# Substitutions in an antibody Fv modelled against ClpS

The starting design was an antibody Fv of 224 residues, set against the ATP-dependent Clp protease adapter protein ClpS from Pelagibacterium. All structures and binding effects described here were computed, and none was measured.

Target sequence: MSDTSTKQRTQTKLKTARPKLHKVILINDDYTPREFVVKVLESVFRLAEPQAESIMMTAHQKGAAVIAVYTKEIAETKADEAIELSQQFGFPLMVTTEPEE

Starting heavy chain (HC) and light chain (LC) variable domains: VH: EVQLVESGGGLVQPGGSLRLSCAASEFTISSYAMSWVRQAPGKGLEWVSVIGKGDLTFYADSVKGRFTISRDSSKNTLYLQMNSLRAEDTAVYYCARGLPGVGFDYWGQGTLVTVSS VL: DIQMTQPPSPLFASVGDRVTITCRASQSILNLLAWYQQKPGKAPKLLIYKASTLQSGVPSRFSGSGSETEFTLTISSLQPDDFATYYCQQVRALYPTFGQGTKVEIK

Co-folded model of the target and the binder:
Amino acid sequence: MSDTSTKQRTQTKLKTARPKLHKVILINDDYTPREFVVKVLESVFRLAEPQAESIMMTAHQKGAAVIAVYTKEIAETKADEAIELSQQFGFPLMVTTEPEE
Amino acid sequence: EVQLVESGGGLVQPGGSLRLSCAASEFTISSYAMSWVRQAPGKGLEWVSVIGKGDLTFYADSVKGRFTISRDSSKNTLYLQMNSLRAEDTAVYYCARGLPGVGFDYWGQGTLVTVSS
Amino acid sequence: DIQMTQPPSPLFASVGDRVTITCRASQSILNLLAWYQQKPGKAPKLLIYKASTLQSGVPSRFSGSGSETEFTLTISSLQPDDFATYYCQQVRALYPTFGQGTKVEIK
Repeated sequence: MSDTSTKQRTQTKLKTARPKLHKVILINDDYTPREFVVKVLESVFRLAEPQAESIMMTAHQKGAAVIAVYTKEIAETKADEAIELSQQFGFPLMVTTEPEE
Repeated sequence: EVQLVESGGGLVQPGGSLRLSCAASEFTISSYAMSWVRQAPGKGLEWVSVIGKGDLTFYADSVKGRFTISRDSSKNTLYLQMNSLRAEDTAVYYCARGLPGVGFDYWGQGTLVTVSS
Repeated sequence: DIQMTQPPSPLFASVGDRVTITCRASQSILNLLAWYQQKPGKAPKLLIYKASTLQSGVPSRFSGSGSETEFTLTISSLQPDDFATYYCQQVRALYPTFGQGTKVEIK
């Protein structure tokens, strides 16, 4: 098979590159109200209330908690939505993304 | 000149319903946290409800389960559906635009709701 | 719940007086306090935000100070247009709350 490198370069649109999954991470802060955090987790991340409460409490106790795992684009979009919503209400909510290795 | 114009107030019996409207001009309501604030005659200001991005809503305990805040972005209009009205809901209802860390920078003129037998 | 307390109304004053209105929070609100002016039959008008920043179009005779739990609105020389009720409001918490109002009346 002598054409692998040429096909690979010309076939990038057809290559099945495994999408990297990314964690969306809630970072604890002392100013954003717990009720607001729970509501953001429910609305932006579509979590049930018990799950949202558990994640909020984990972030409070451990400093951070994983909210969910998505592809990179979705993870970044969800993190940005949560941050923008928090900013609209005047809260300094911190939500980050990182690769899941 | 940002403007907020409330309408839909009136006289209603206890247990009745009203829907308030707030038409906004010179800004897009979906870009802000929008609130209803009320003032009973001769009394102070009481925050009632807020709607923010993604239709995230919060309510004062005194109105939870009875009032519903909503908005229609195509009409640039905020709503308050008030059900199971009580005498203590009698107030002038203001529509207010919220800015983070600031408070309410623009208010409508208010619409009077009277709940009386 | 953050409770906001203002002194009892009314506060009597004359044109030209320096008027000081206080507002206390039940817990720290940093500098996240707004002041509003309201005249009878009118909507409230934002005067000051973040404790000390004047809203656009507000006369410079108005000023605000304070942080954490104690805040002051000052009118350096009271004008006839300044007879009104003044409300403080905290905007730190999820549920904003207002003081009861301080009415400034002619002496």

Numbering runs sequentially along each chain rather than following an antibody scheme. Binder residues carry an HC or LC prefix, and other numbered residues belong to the target.

The Fv sat across two helical stretches of the target and their adjoining loops. In CDR-H2, HC V50 lay against target F89, HC L56 against K39 and L85, and HC F58 against F36, K39 and F89. HC K53 formed a salt bridge with target E84, and the backbones of HC K53 and HC S31 hydrogen-bonded to Q88. HC P100 rested on target Q87.

On the light chain side, LC L30 and LC R92 leaned on target Y31. LC L94 nestled among target P33, E35, F36 and F91, while LC Y95 both touched E35 and hydrogen-bonded to it.

Each design below made one substitution in the template, meaning the best design up to that point, and was compared with it.

## HC G to Q at position 101

HC G101, in CDR-H3, only grazed target G90. With glutamine in its place, the design ranked better and became the template.

The new side chain hydrogen-bonded to the backbone of target G90. A glycine in a target loop leaves its main chain accessible, and the gain probably came from giving the binder a side chain long enough to reach it.

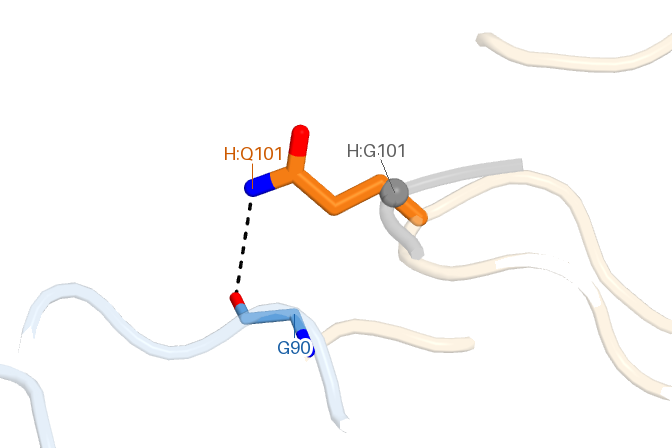
HC G to Q at position 101 beside target G90, with the old side chain in gray, the new one in orange and the target in blue. Each close-up shows one of several predicted models, with close polar atoms joined by dashes; the discussion ignores those that don't recur across predictions.

## HC A to Y at position 33

HC A33, in CDR-H1, rested against target Q88. Changing it to tyrosine sharply reduced predicted binding, and the template kept alanine.

The tyrosine contacted both Q88 and F89 on the target, so the added contact brought no benefit. A plausible reading is that the target helix came too close here to accommodate an aromatic ring without strain.

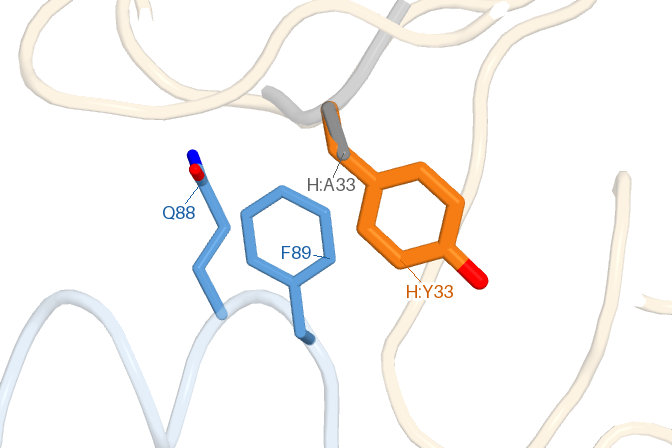
HC A to Y at position 33, with target Q88 and F89.

## HC S to Q at position 30

HC S30, also in CDR-H1, made only glancing contact with target Q88. Glutamine left predicted binding essentially unchanged, so serine stayed.

The longer side chain still did no more than brush Q88. This position appeared to lie at the rim of the interface, where extra reach found no new partner.

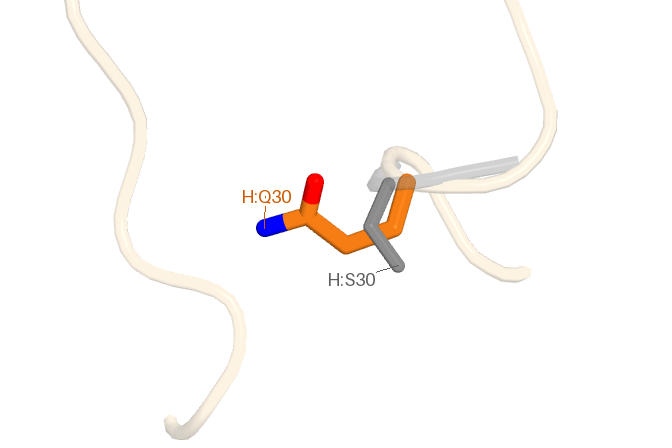
HC S to Q at position 30, with no target residue near enough to be drawn.

## LC L to S at position 94

LC L94, in CDR-L3, lay against target P33, E35, F36 and F91. The design with serine here ranked far worse and was set aside.

Those contacts gave way to a hydrogen bond between the backbones of LC S94 and target Y31, and the binder shifted. The HC T57 backbone bonded to target K39, HC K64 formed a salt bridge with E35, and LC A93 met Y31. Meanwhile HC L56 left target F36 and K39, and HC Q101 lost its bond to G90. Leucine had probably anchored the pose by filling a largely hydrophobic patch, which a small polar side chain could not do.

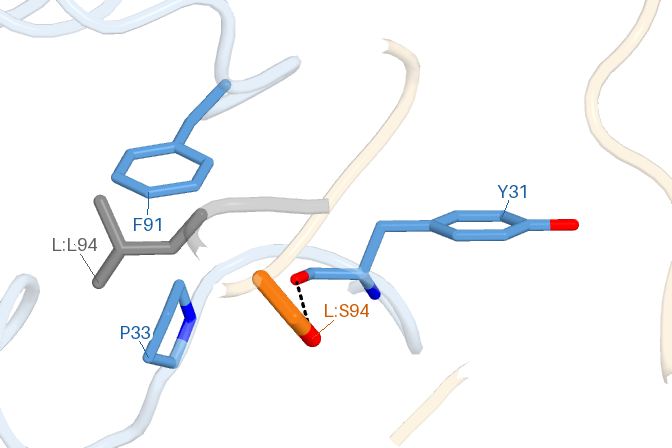
LC L to S at position 94, with the old binder laid onto the new pose and target Y31, P33 and F91 drawn.

## HC A to F at position 33

HC A33, still in contact with target Q88, was next replaced by phenylalanine. This substitution was predicted to diminish binding greatly, and alanine again remained.

No reliable pose emerged, so there were no new contacts to interpret. Since phenylalanine lacks the hydroxyl of tyrosine, the similar outcomes pointed to ring bulk as the likely shared problem.

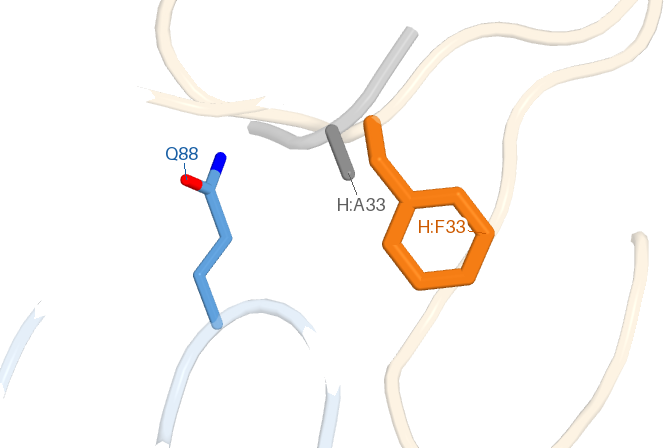
HC A to F at position 33, with target Q88.

## HC L to V at position 56

In the template, HC L56 of CDR-H2 touched target F36, K39, L85 and F89. Valine improved predicted binding and was carried forward alongside HC Q101.

The shorter side chain retained only the contact with target L85 in this model, and LC R92 came away from Y31. These losses did not explain the gain. A compact, beta-branched residue may have suited the loop better, but that remained a conjecture.

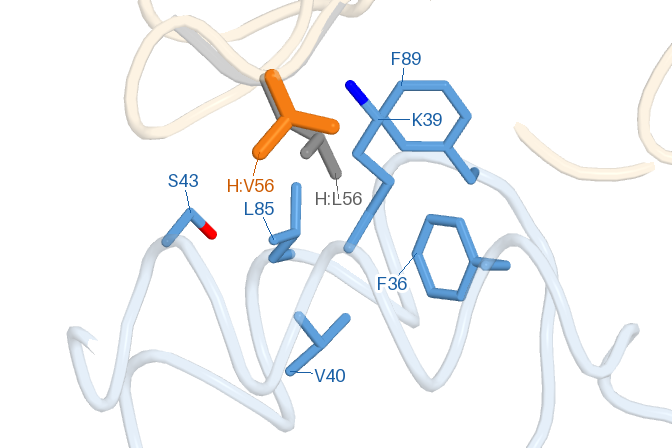
HC L to V at position 56, with target F36, K39, V40, S43, L85 and F89.

## HC G to N at position 52

HC G52, in CDR-H2, lightly brushed target Q88 and F89. With asparagine there, the design ranked far worse, and the template was left as it was.

The complex could not be modelled with confidence. Glycine may have been needed because the loop passed close to the target helix, or because it required a backbone shape that other residues adopt poorly.

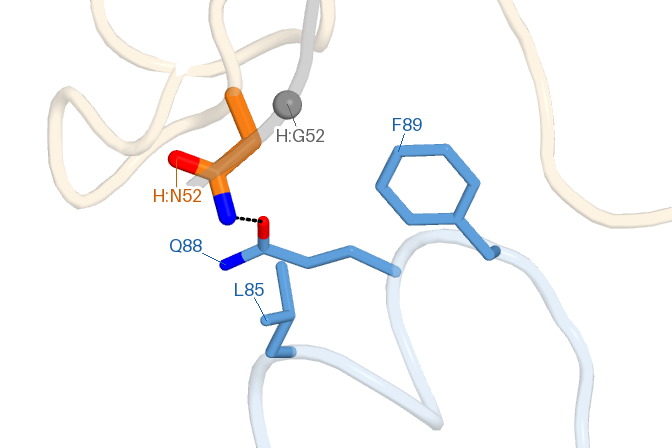
HC G to N at position 52, with target L85, Q88 and F89.

## HC G to S at position 98

HC G98, in CDR-H3, had no consistent contact with the target. Serine made no appreciable difference to the ranking and was not adopted.

It too stayed clear of the target. Unlike HC G52, this glycine seemed to have room for a small side chain, though the hydroxyl had nothing on the target to engage.

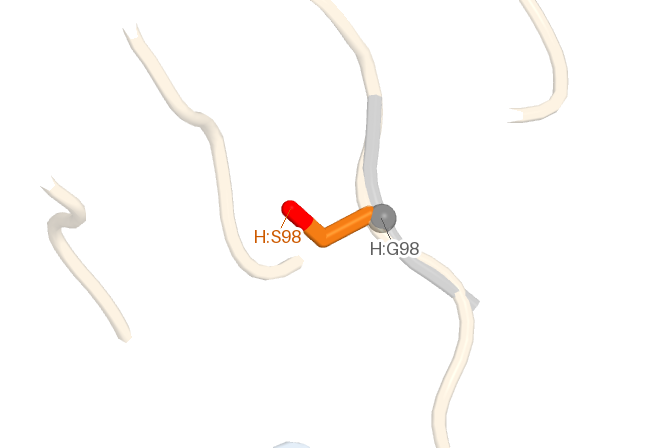
HC G to S at position 98, with no target residue within drawing range.

## HC K to L at position 53

HC K53 lay along target E84 and L85, forming a salt bridge with E84 and a hydrogen bond from its own backbone to Q88. Predicted binding was about the same with leucine, so the template retained lysine.

Leucine preserved the packing and the backbone bond but could not form the salt bridge. Elsewhere, LC R92 returned to target Y31. The charge pair therefore looked dispensable, as exposed salt bridges often are when water competes for both partners.

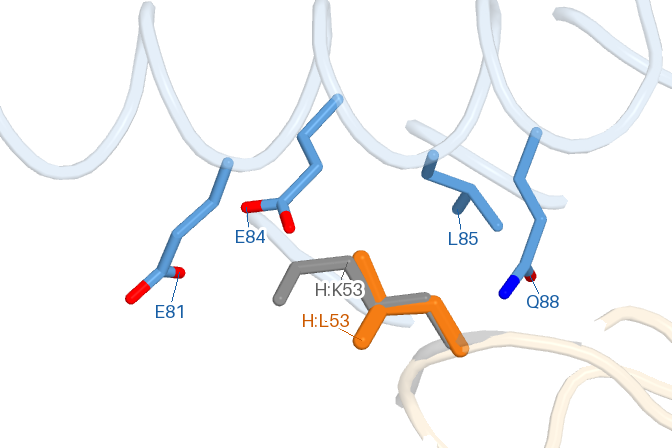
HC K to L at position 53, with target E81, E84, L85 and Q88.

## HC G to I at position 52

HC G52, with its faint contact to target Q88 and F89, was then changed to isoleucine. Predicted binding fell steeply, and glycine was kept.

Once again the pose was too uncertain to read. A polar and a hydrophobic side chain had now fared alike, which suggested a limit of space or backbone geometry rather than of polarity.

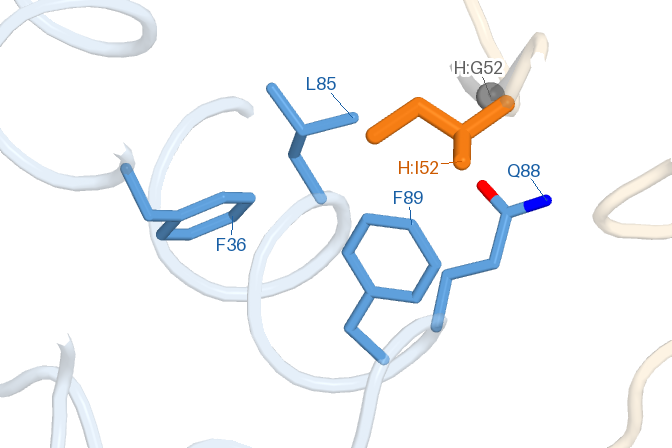
HC G to I at position 52, with target F36, L85, Q88 and F89.

## HC Q to K at position 101

HC Q101 hydrogen-bonded to the backbone of target G90. The lysine design ranked about level with the template, which kept glutamine.

Lysine lay against G90 without that bond, while the backbone of HC G54 gained a hydrogen bond to target S43. Either the new bond compensated, or simply reaching G90 mattered more than bonding to it.

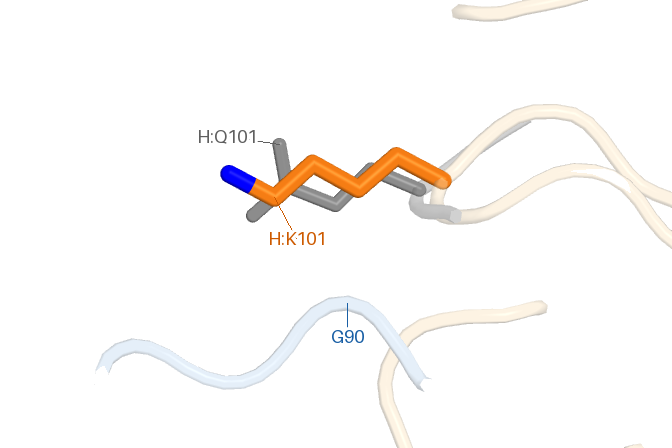
HC Q to K at position 101, with target G90.

## LC Y to P at position 95

LC Y95, in CDR-L3, pressed against target E35 and hydrogen-bonded to it. Proline was predicted to diminish binding severely and was not carried forward.

The proline made no lasting contact with the target. Its neighbour LC L94 also lost E35 and F36, although LC R92 regained Y31. The cost probably combined the loss of tyrosine's hold on the carboxylate with a distortion of the loop by proline's constrained backbone.

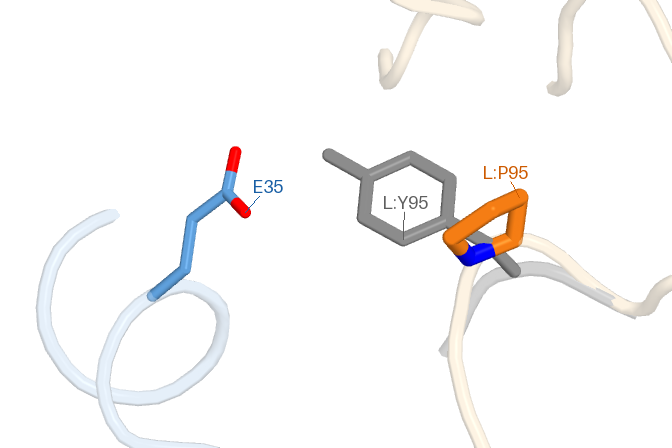
LC Y to P at position 95, with target E35.

## HC S to F at position 31

HC S31, in CDR-H1, hydrogen-bonded to target Q88 through its backbone. Phenylalanine had a neutral effect on predicted binding, and serine remained.

The bond persisted, as a main-chain interaction can when the side chain changes, and the ring added no contact. It presumably had free space here that was unavailable at HC position 33.

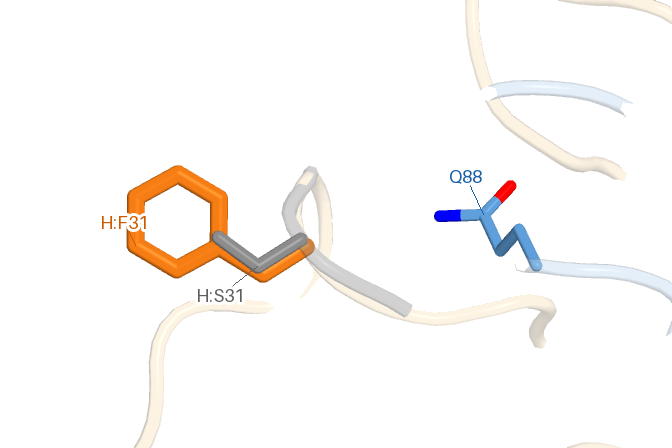
HC S to F at position 31, with target Q88.

## HC G to L at position 54

HC G54, in CDR-H2, had no stable contact with the target in the template. Leucine was predicted to boost binding, and this design became the new template.

The leucine reached target V44. HC K53 gave up its salt bridge with E84 while settling against Q88, and LC R92 touched Y31 again. The likeliest source of the gain was the new hydrophobic pairing of leucine with valine, though the accompanying adjustments may have contributed.

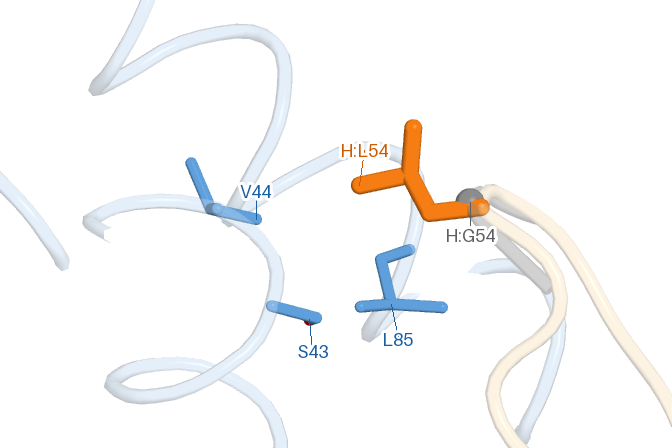
HC G to L at position 54, with target S43, V44 and L85.

## HC Q to H at position 101

HC Q101 now both rested on target G90 and hydrogen-bonded to its backbone. With histidine, predicted binding was effectively unchanged, so glutamine stayed.

Histidine reproduced both interactions. Together with the lysine result, this suggested that several sizeable polar side chains could serve here, provided they reached G90.

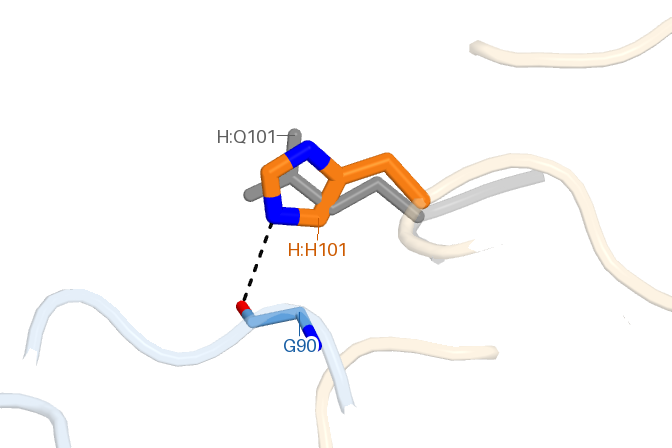
HC Q to H at position 101, with target G90.

## The resulting design

The best design carried three HC substitutions: G to L at position 54, L to V at position 56 and G to Q at position 101. It ranked far better than the starting design, and its interface was predicted with confidence. In that model HC V56 touched target K39 as well as L85.

Its sequences: VH: EVQLVESGGGLVQPGGSLRLSCAASEFTISSYAMSWVRQAPGKGLEWVSVIGKLDVTFYADSVKGRFTISRDSSKNTLYLQMNSLRAEDTAVYYCARGLPQVGFDYWGQGTLVTVSS VL: DIQMTQPPSPLFASVGDRVTITCRASQSILNLLAWYQQKPGKAPKLLIYKASTLQSGVPSRFSGSGSETEFTLTISSLQPDDFATYYCQQVRALYPTFGQGTKVEIK

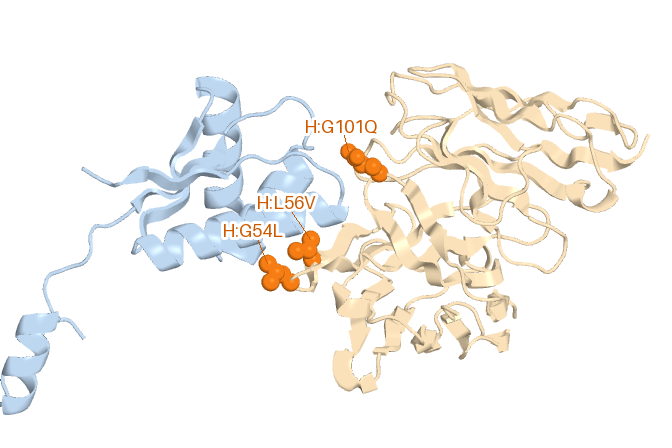
The whole final complex, with the target in pale blue, the binder in pale orange and the side chains that differ from the start as orange spheres.

## What the predictions favored against ClpS

The predictions favored a hydrophobic side chain at LC 94, against target P33, F36 and F91, and tyrosine at LC 95 to engage E35. Serine and proline, respectively, were very costly there. HC V50 and HC F58 covered target F89, with HC F58 also meeting E35, F36 and K39, but neither was varied, so their importance was inferred from contacts alone.

Predicted binding improved with leucine at HC 54 against target V44, the compact valine at HC 56 against L85, and a side chain reaching G90 from HC 101, where glutamine, lysine and histidine ranked alike. The salt bridge to target E84 appeared optional, and the substitutions tried at HC 30, 31 and 98 made little difference.

Beside target Q88 and F89, the predictions favored keeping the binder small, with alanine at HC 33 and glycine at HC 52. They argued strongly against aromatic rings at the former and against added side chains, polar or hydrophobic, at the latter.